The starting design was an antibody Fv for which the model found no reliable placement on the target, a Rieske domain-containing protein. All structures and outcomes described here were computational predictions, and none was tested experimentally.

Target sequence: MSDRRCPAAHLDDPTVCGGPVVVTVLDRFNAGADGCEHHGARLLASLDGGRIYPLPDAPPGASIRVFKAAASIRPFCWLDGPRTAPSQLSRAENHTQSGR

Starting design: VH: QVQLVQSGAEVKKPGASVKVSCKASGYTSTFDYVNWMRQAPGQGLEWMGWINTNTGKTTYADKFQGRVTFTLDTSISTAYMELSRLRSDDTAVYYCARKGGAIPDLAYWGQGTLVTVSS VL: DVVMTQSPLSLPVTLGQPASISCRSSQSLVHSNGVTLLHWYLQKPGQSPQLLIYLVSNRASGVPDRFSGSGSGTDFTLKISRVEAEDVGVYYCMQWLGSSITFGQGTKLEIK

In silico complex, binder last:
């Protein structure tokens, strides 16, 4: 048994994987990492122009769940500190900022 | 850089089995799939299936279901393909191939293993 | 299963002239996230196949810019702007949408 986390888990992210590796997350230059749904969502949330798709043996809906989860995750969510710029907030938070 | 080195050519009789090895040279710390293909003389590439190197899960193409088995020995970074009940039309070059990164492509290929089945 | 159909299957070409290879899939290769899972391989005489183009249009490392890929949905094209002697071999399109892989029949490019 390997005790290392999926490739999508950032070194400074202290969380454990939320299941098996099931998605591929790519940046706009086709660089990226394979991940569990948990770390895949956190990675996708941290990429500008990121894309995802399921691995060949992923359970149905894996990439859709990751895509939806990432919308509510702040970029680099494991970092402490105030979040004041739109680039530091989740997509969901930015969409609800109609009042600014 | 990752290289895939396959076992040497084999000559088999009909009804026998063959086991081809595919050893990854260099370290791979990432999740991957080992795909197996074959190519009969003068013919195109035919996918046989894959094995997930992290979980051991296999998927076999329908044509080979019941005759092919993929296994791993992770301690020596080696995948195996065993094809049983060989027939003369199983004569082919057998290839292993792996993804180059996160893209679901086949960027790394073994050198091929000729399996000849003759009576 | 997704069927991949290439044309032509045999392609004699004069050195320095362009070449074009068509690949058609029996169903869309576009994943719901917009990524199109279609790749091209070249197998030179006596060699293993090598990745040429990934995700429709992206050249693999070391592939000259005379190679280009295009297409969408079910129809894909590989183009060589000026054929060189080293381009001889069999070209395959390949899909990996979902759990299974299928290849086209191959297109043998030869110099006339």
């Amino acid at each position: 048994m390997s005790d290392r986390r999926c490739p999508a888990a950032h070194l400074d992210d202290p969380t454990v994987c939320g299941g098996p590796v099931v998605v591929t997350v790519l940046d706009r230059f086709n660089a990226g990492a394979d991940g569990c749904e948990h770390h895949g969502a956190r990675l996708l949330a941290s990429l500008d122009g990121g894309r995802i798709y399921p691995l060949p043996d992923a359970p149905p809906g894996a990439s859709i769940r990751v895509f939806k989860a990432a919308a509510s995750i702040r970029p680099f969510c494991w970092l402490d500190g105030p979040r004041t710029a739109p680039s530091q907030l989740s997509r969901a938070e930015n969409h609800t900022q109609s009042g600014r | 850089q990752v290289q895939l080195v396959q076992s040497g050519a084999e000559v088999k009789k009909p009804g026998a089995s063959v086991k081809v090895s595919c050893k990854a040279s260099g370290y791979t710390s990432t999740f991957d799939y080992v795909n197996w293909m074959r190519q009969a003389p003068g013919q195109g590439l035919e996918w046989m299936g894959w094995i997930n190197t992290n979980t051991g899960k296999t998927t076999y193409a329908d044509k080979f279901q019941g005759r092919v088995t993929f296994t791993l020995d992770t301690s020596i970074s080696t995948a195996y393909m065993e094809l049983s009940r060989l027939r003369s039309d199983d004569t082919a070059v057998y290839y292993c191939a792996r993804k180059g990164g996160a893209i679901p492509d086949l960027a790394y290929w073994g050198q091929g293993t000729l399996v000849t089945v003759s009576s | 299963d997704v069927v991949m159909t290439q044309s032509p299957l045999s392609l004699p070409v004069t050195l320095g002239q362009p070449a074009s290879i068509s690949c058609r899939s029996s169903q869309s290769l576009v994943h719901s996230n917009g990524v199109t899972l279609l790749h091209w391989y070249l197998q030179k005489p006596g060699q293993s196949p090598q990745l040429l183009i990934y995700l429709v249009s992206n050249r693999a490392s070391g592939v000259p810019d005379r190679f280009s890929g295009s297409g969408s949905g079910t129809d894909f094209t590989l183009k060589i702007s000026r054929v060189e002697a080293e381009d001889v071999g069999v070209y395959y399109c390949m899909q990996w949408l979902g759990s299974s892989i299928t290849f086209g029949q191959g297109t043998k490019l030869e110099i006339k």

Binder residues carry the prefix H: (heavy chain) or L: (light chain), and target residues have no prefix. Numbering is sequential along each chain. Each candidate was compared with the parent sequence, meaning the best design up to that point.

For the binder carrying asparagine in place of H:Thr55, in CDR-H2, predicted association was about on par with the parent sequence. Neither polar side chain gave a well-defined complex, and the mutation was not kept.

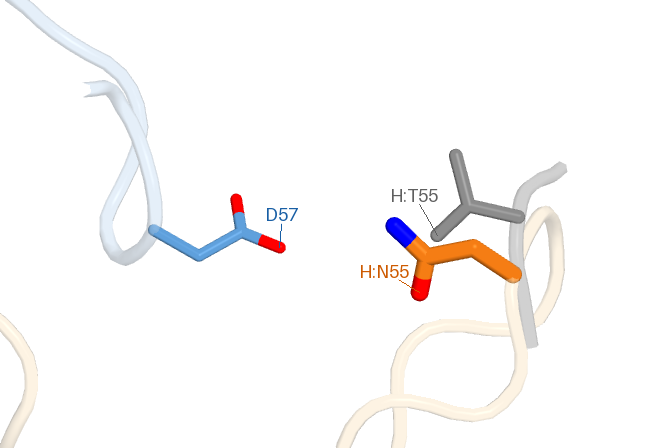
Asparagine (orange) in place of H:Thr55 (gray), with target Asp57 (blue). The close-ups each come from a single predicted structure, whose polar contacts are dashed; the text follows the consensus of the predictions, so the two can differ.

Modeling suggested that threonine in place of L:Ser99, in CDR-L3, left binding essentially unchanged. The mutation preserved the hydroxyl and added a methyl group, but the binder's position remained uncertain, and serine stayed.

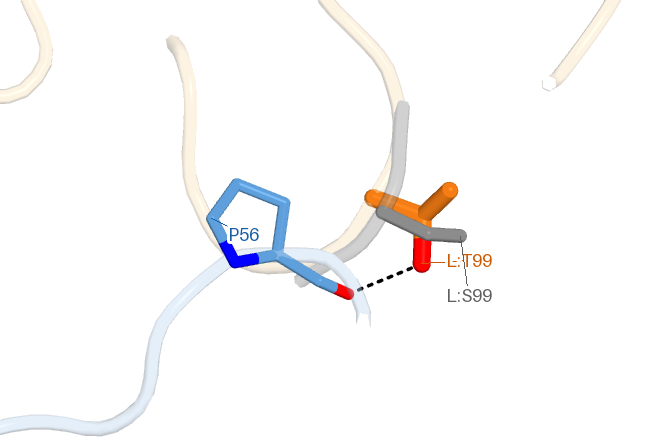
Threonine in place of L:Ser99, with target Pro56.

Putting asparagine in place of H:Tyr33, in CDR-H1, was expected to make binding weaker. A large aromatic ring gave way to a short amide, although neither complex was defined well enough to identify a lost contact. Tyrosine was retained.

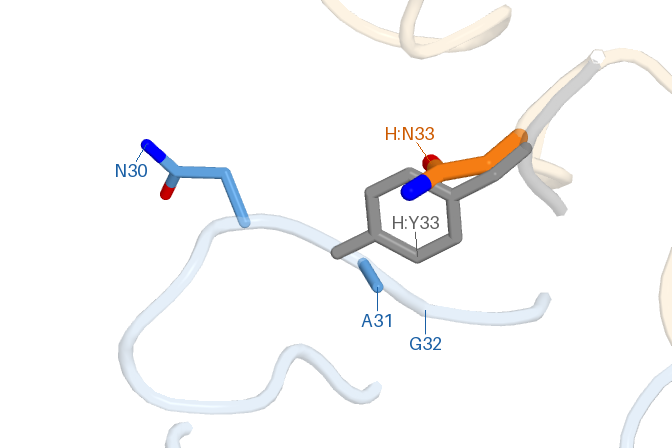
Asparagine in place of H:Tyr33, with the old binder laid onto the new pose beside target Asn30, Ala31 and Gly32.

Versus the parent sequence, the candidate with glycine in place of H:Lys99, in CDR-H3, was predicted to bind worse. Losing the positive charge or making the backbone more flexible could have been responsible, but both placements were too uncertain to tell. Lysine was kept.

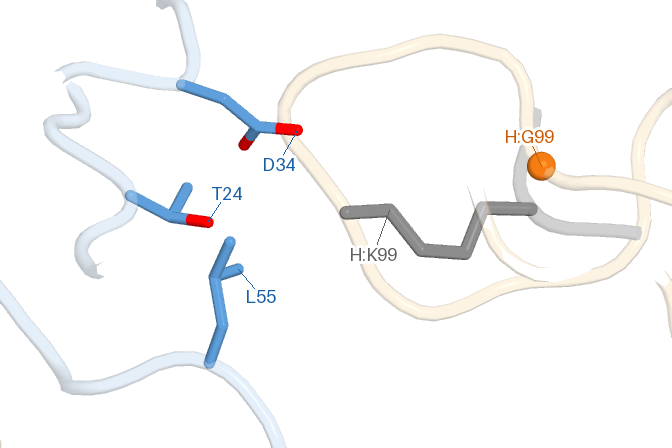
Glycine in place of H:Lys99, with target Thr24, Asp34 and Leu55.

With serine in place of L:Asn33, in CDR-L1, the binder plausibly bound better, according to the model. Where the parent had lacked a settled position, L:Ser33 now formed a hydrogen bond to the backbone of Ile52, in a target strand. Its short hydroxyl side chain may have fitted against the strand more easily than the amide. This candidate became the parent sequence.

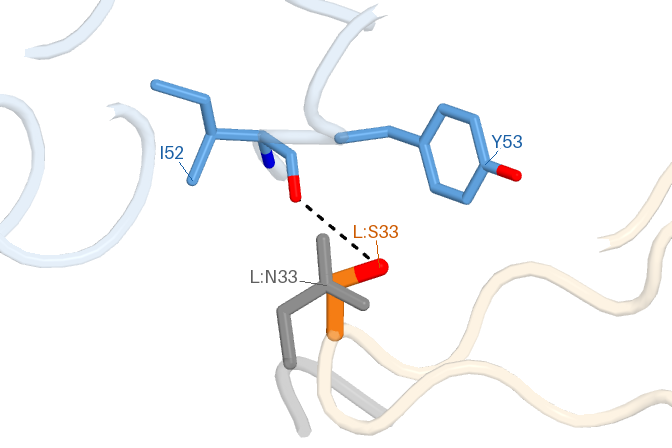
Serine in place of L:Asn33, with target Ile52 and Tyr53.

The binder bearing phenylalanine in place of L:Leu37, also in CDR-L1, was predicted to stick to the target better than its parent. Both side chains lay against Tyr53, and an aromatic ring probably offered that tyrosine a broader, flatter partner. The gain came even though H:Ile103 lost contact with Asn30 and L:Ser33 lost its hydrogen bond to Ile52. The mutation was carried forward.

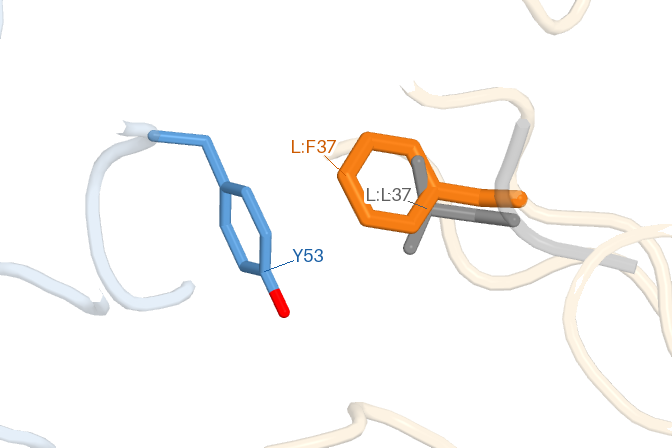
Phenylalanine in place of L:Leu37, with target Tyr53.

For the binder carrying phenylalanine in place of H:Ile103, in CDR-H3, computed association was strongly disfavored relative to the parent sequence. Isoleucine had rested against Leu26. Phenylalanine reached both Leu26 and Asn30, but L:Leu55 lost its own contact with Asn30, suggesting that the larger ring intruded on a surface the light chain already covered. Isoleucine was retained.

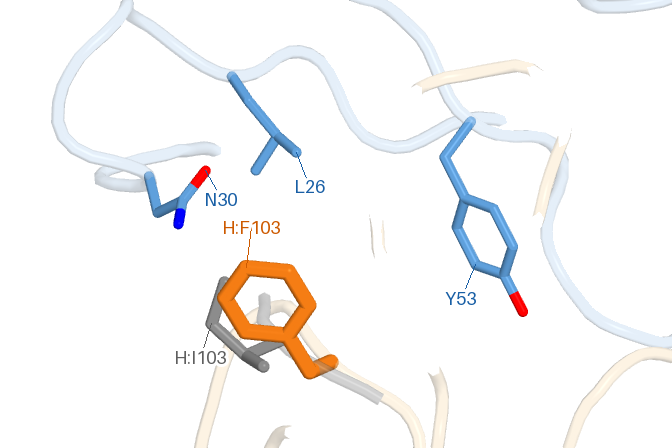
Phenylalanine in place of H:Ile103, with target Leu26, Asn30 and Tyr53.

The modeled complex suggested that serine in place of H:Thr30, in CDR-H1, did not appreciably change binding. Threonine had made no consistent contact and serine only grazed Asp3, as might be expected at the rim of an interface. The mutation was not adopted.

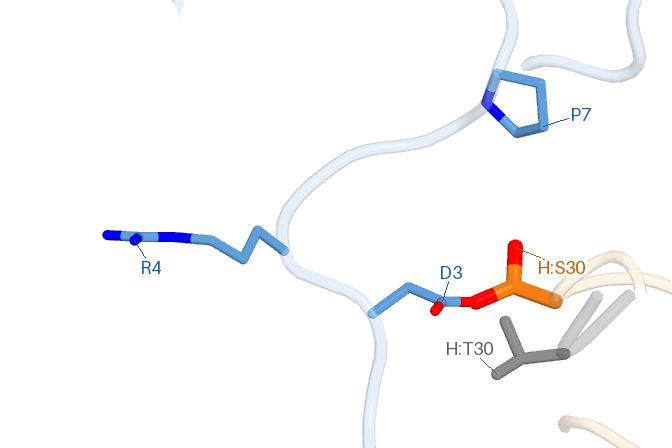
Serine in place of H:Thr30, with target Asp3, Arg4 and Pro7.

Introducing histidine in place of H:Lys99 was expected to make binding far weaker. In the parent, this CDR-H3 lysine formed a salt bridge with Asp34, whereas the candidate could no longer be placed reliably. Histidine is shorter and mostly uncharged, so it probably could not sustain that pairing. Glycine had likewise lacked both reach and charge. Lysine again stayed.

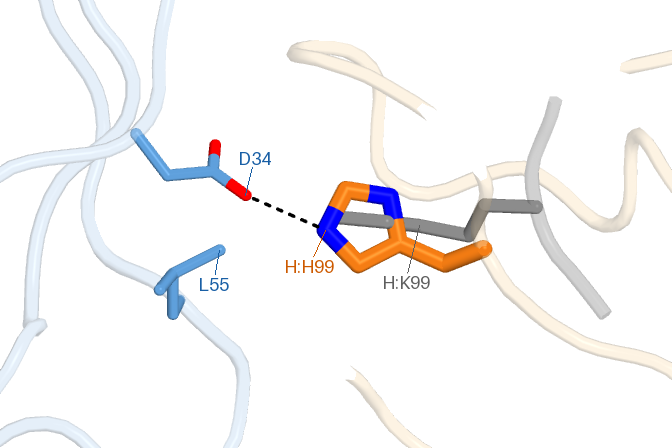
Histidine in place of H:Lys99, with target Asp34 and Leu55.

Versus the parent sequence, the candidate with tyrosine in place of H:Asp105, in CDR-H3, was predicted to bind better. Neither residue engaged the target consistently, and H:Ala102 lost its contact with Ala33, so the contacts did not explain the gain. An effect on loop shape, or the removal of a negative charge from a loop facing Asp34, remained conjecture. The mutation joined the parent sequence.

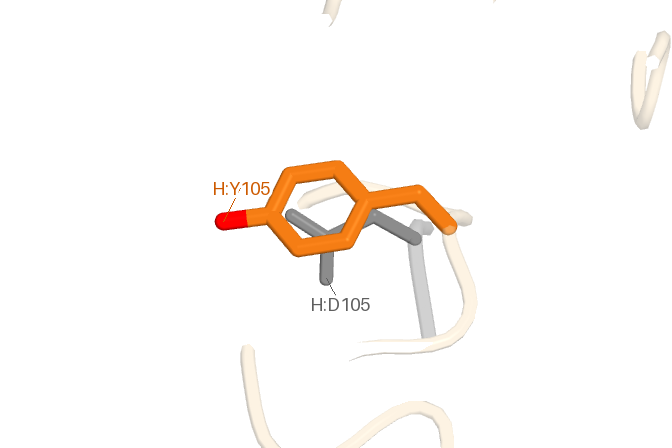
Tyrosine in place of H:Asp105, with no target residue near enough to be drawn.

With leucine back in place of L:Phe37, the modeled binder plausibly bound worse. Leucine failed to keep the ring's contact with Tyr53, and neighboring L:Val35 also came away from that residue. The L:Ser33 hydrogen bond to Ile52 and the H:Ala102 contact with Ala33 both returned without making up the difference. Packing around Tyr53 therefore appeared to matter more, and phenylalanine was kept.

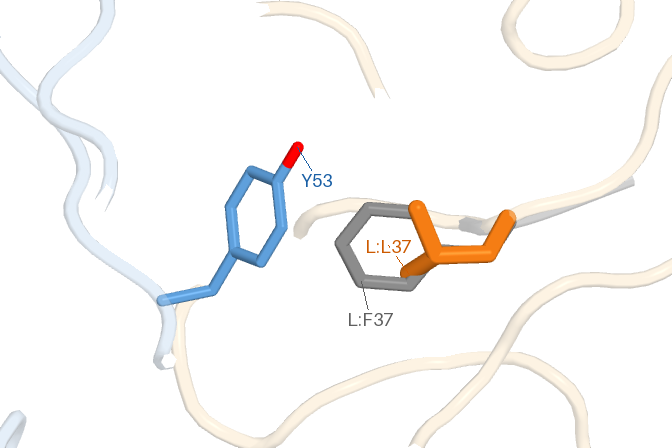
Leucine in place of L:Phe37, with target Tyr53.

The binder bearing phenylalanine in place of L:Trp96, in CDR-L3, was predicted to hold the target far less well than its parent. Both rings met Pro56, and the candidate even gained a hydrogen bond from H:Tyr27 to Arg4 and a contact between H:Ala102 and Ala33. The contacts alone thus did not account for the loss, although the larger indole may have covered the proline more fully. Tryptophan was retained.

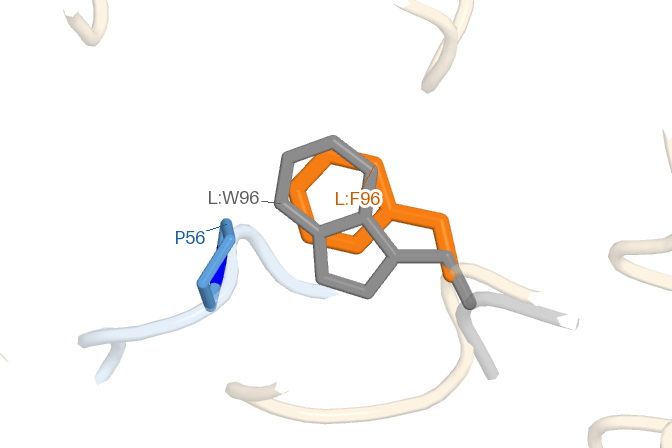
Phenylalanine in place of L:Trp96, with target Pro56.

For the binder carrying lysine in place of L:Ser99, predicted association roughly matched that of the parent sequence. Each residue only brushed Pro56. Together with the earlier threonine result, this suggested that size and charge mattered little at this CDR-L3 position. The parent was left unchanged.

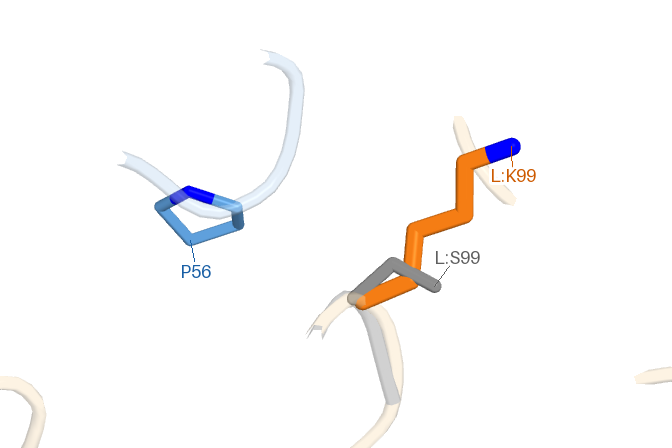
Lysine in place of L:Ser99, with target Pro56.

The modeled complex suggested that histidine in place of L:Leu55, in CDR-L2, greatly loosened binding. Leucine had sat against Asn30, whereas histidine made only glancing contact with Leu26, Asn30 and Tyr53. A new contact between H:Phe31 and Cys6 did not compensate. The flat, polar ring probably filled this space less well than leucine, which was kept.

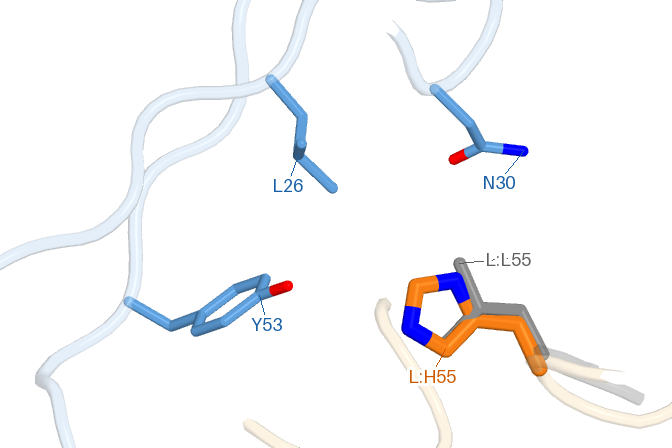
Histidine in place of L:Leu55, with target Leu26, Asn30 and Tyr53.

Putting arginine in place of H:Tyr33 was expected to make binding much weaker. In the parent, this CDR-H1 tyrosine lay along target loop residues Leu55, Pro56 and Asp57 and hydrogen-bonded to Asp57. With arginine, the complex lost its defined arrangement. Although arginine can pair with aspartate, the site seemed to need a ring together with a hydroxyl, consistent with the earlier asparagine result. The mutation was discarded.

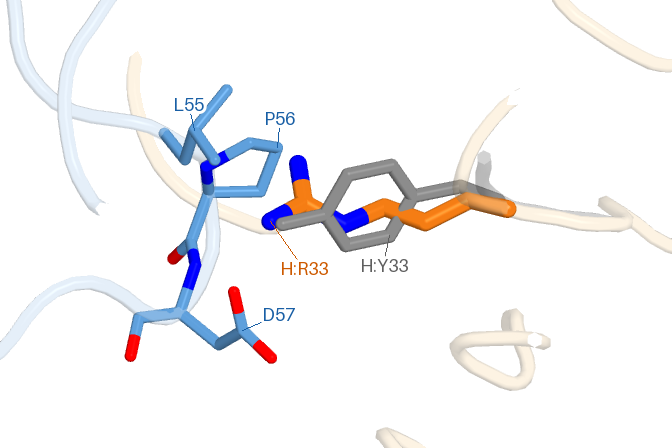
Arginine in place of H:Tyr33, with the candidate laid onto the earlier design's pose beside target Leu55, Pro56 and Asp57.

Versus the parent sequence, the candidate with threonine in place of L:Leu55 was predicted to bind far worse. Close packing against Asn30 dwindled to a marginal contact, probably because threonine was too short. As with histidine, a more polar side chain of different shape did not substitute for leucine, and the parent was retained.

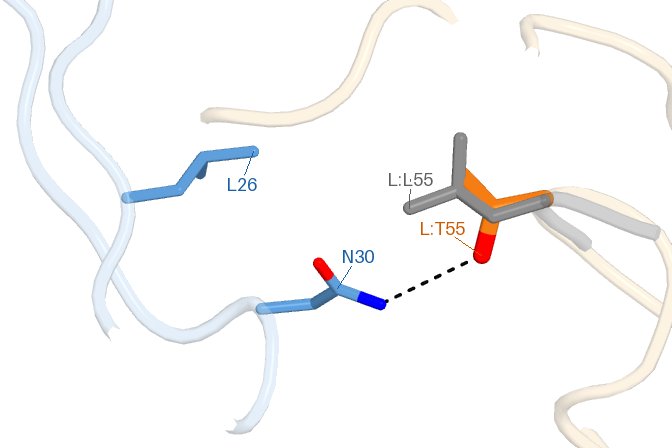
Threonine in place of L:Leu55, with target Leu26 and Asn30.

The best design overall carried serine in place of L:Asn33, phenylalanine in place of L:Leu37 and tyrosine in place of H:Asp105. It was predicted to bind far better than the starting design, and its interface was modeled with confidence.

Final design: VH: QVQLVQSGAEVKKPGASVKVSCKASGYTSTFDYVNWMRQAPGQGLEWMGWINTNTGKTTYADKFQGRVTFTLDTSISTAYMELSRLRSDDTAVYYCARKGGAIPYLAYWGQGTLVTVSS VL: DVVMTQSPLSLPVTLGQPASISCRSSQSLVHSSGVTFLHWYLQKPGQSPQLLIYLVSNRASGVPDRFSGSGSGTDFTLKISRVEAEDVGVYYCMQWLGSSITFGQGTKLEIK

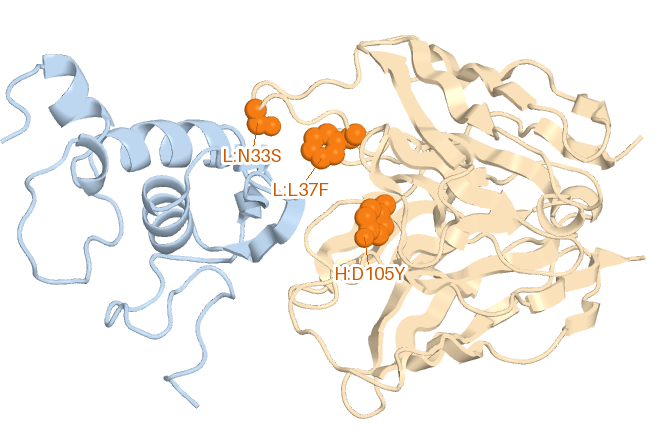
The whole final complex, with the target in pale blue, the binder in pale orange and the side chains that differ from the start as orange spheres.

Taken together, the predictions favored a binder that surrounded target Tyr53. An aromatic ring at L:Phe37 was preferred over leucine there, joined by L:His31, L:Val35, H:Pro104 and a backbone hydrogen bond from H:Ala102. Along the adjoining target loop, they favored the large ring of L:Trp96 against Pro56 and the ring and hydroxyl of H:Tyr33 across Leu55 to Asp57. H:Trp50, H:Asn52 and H:Lys57 also met this loop, and H:Phe31 met Pro7 and Val21, although these positions were not varied. On the target strands, the preference was for a long, positive side chain at H:Lys99 opposite Asp34, and for aliphatic side chains at H:Ile103 and L:Leu55 against Leu26 and Asn30, respectively. L:Ser33 and H:Tyr105 were favored too, though neither held a steady contact in the final complex.

The predictions argued against removing the charge of H:Lys99, giving up the ring of H:Tyr33, shrinking L:Trp96, enlarging H:Ile103 to an aromatic residue or making L:Leu55 polar. They were indifferent to the mutations tried at H:Thr30, H:Thr55 and L:Ser99, and contacts gained elsewhere did not offset an unfavorable side chain at a central position.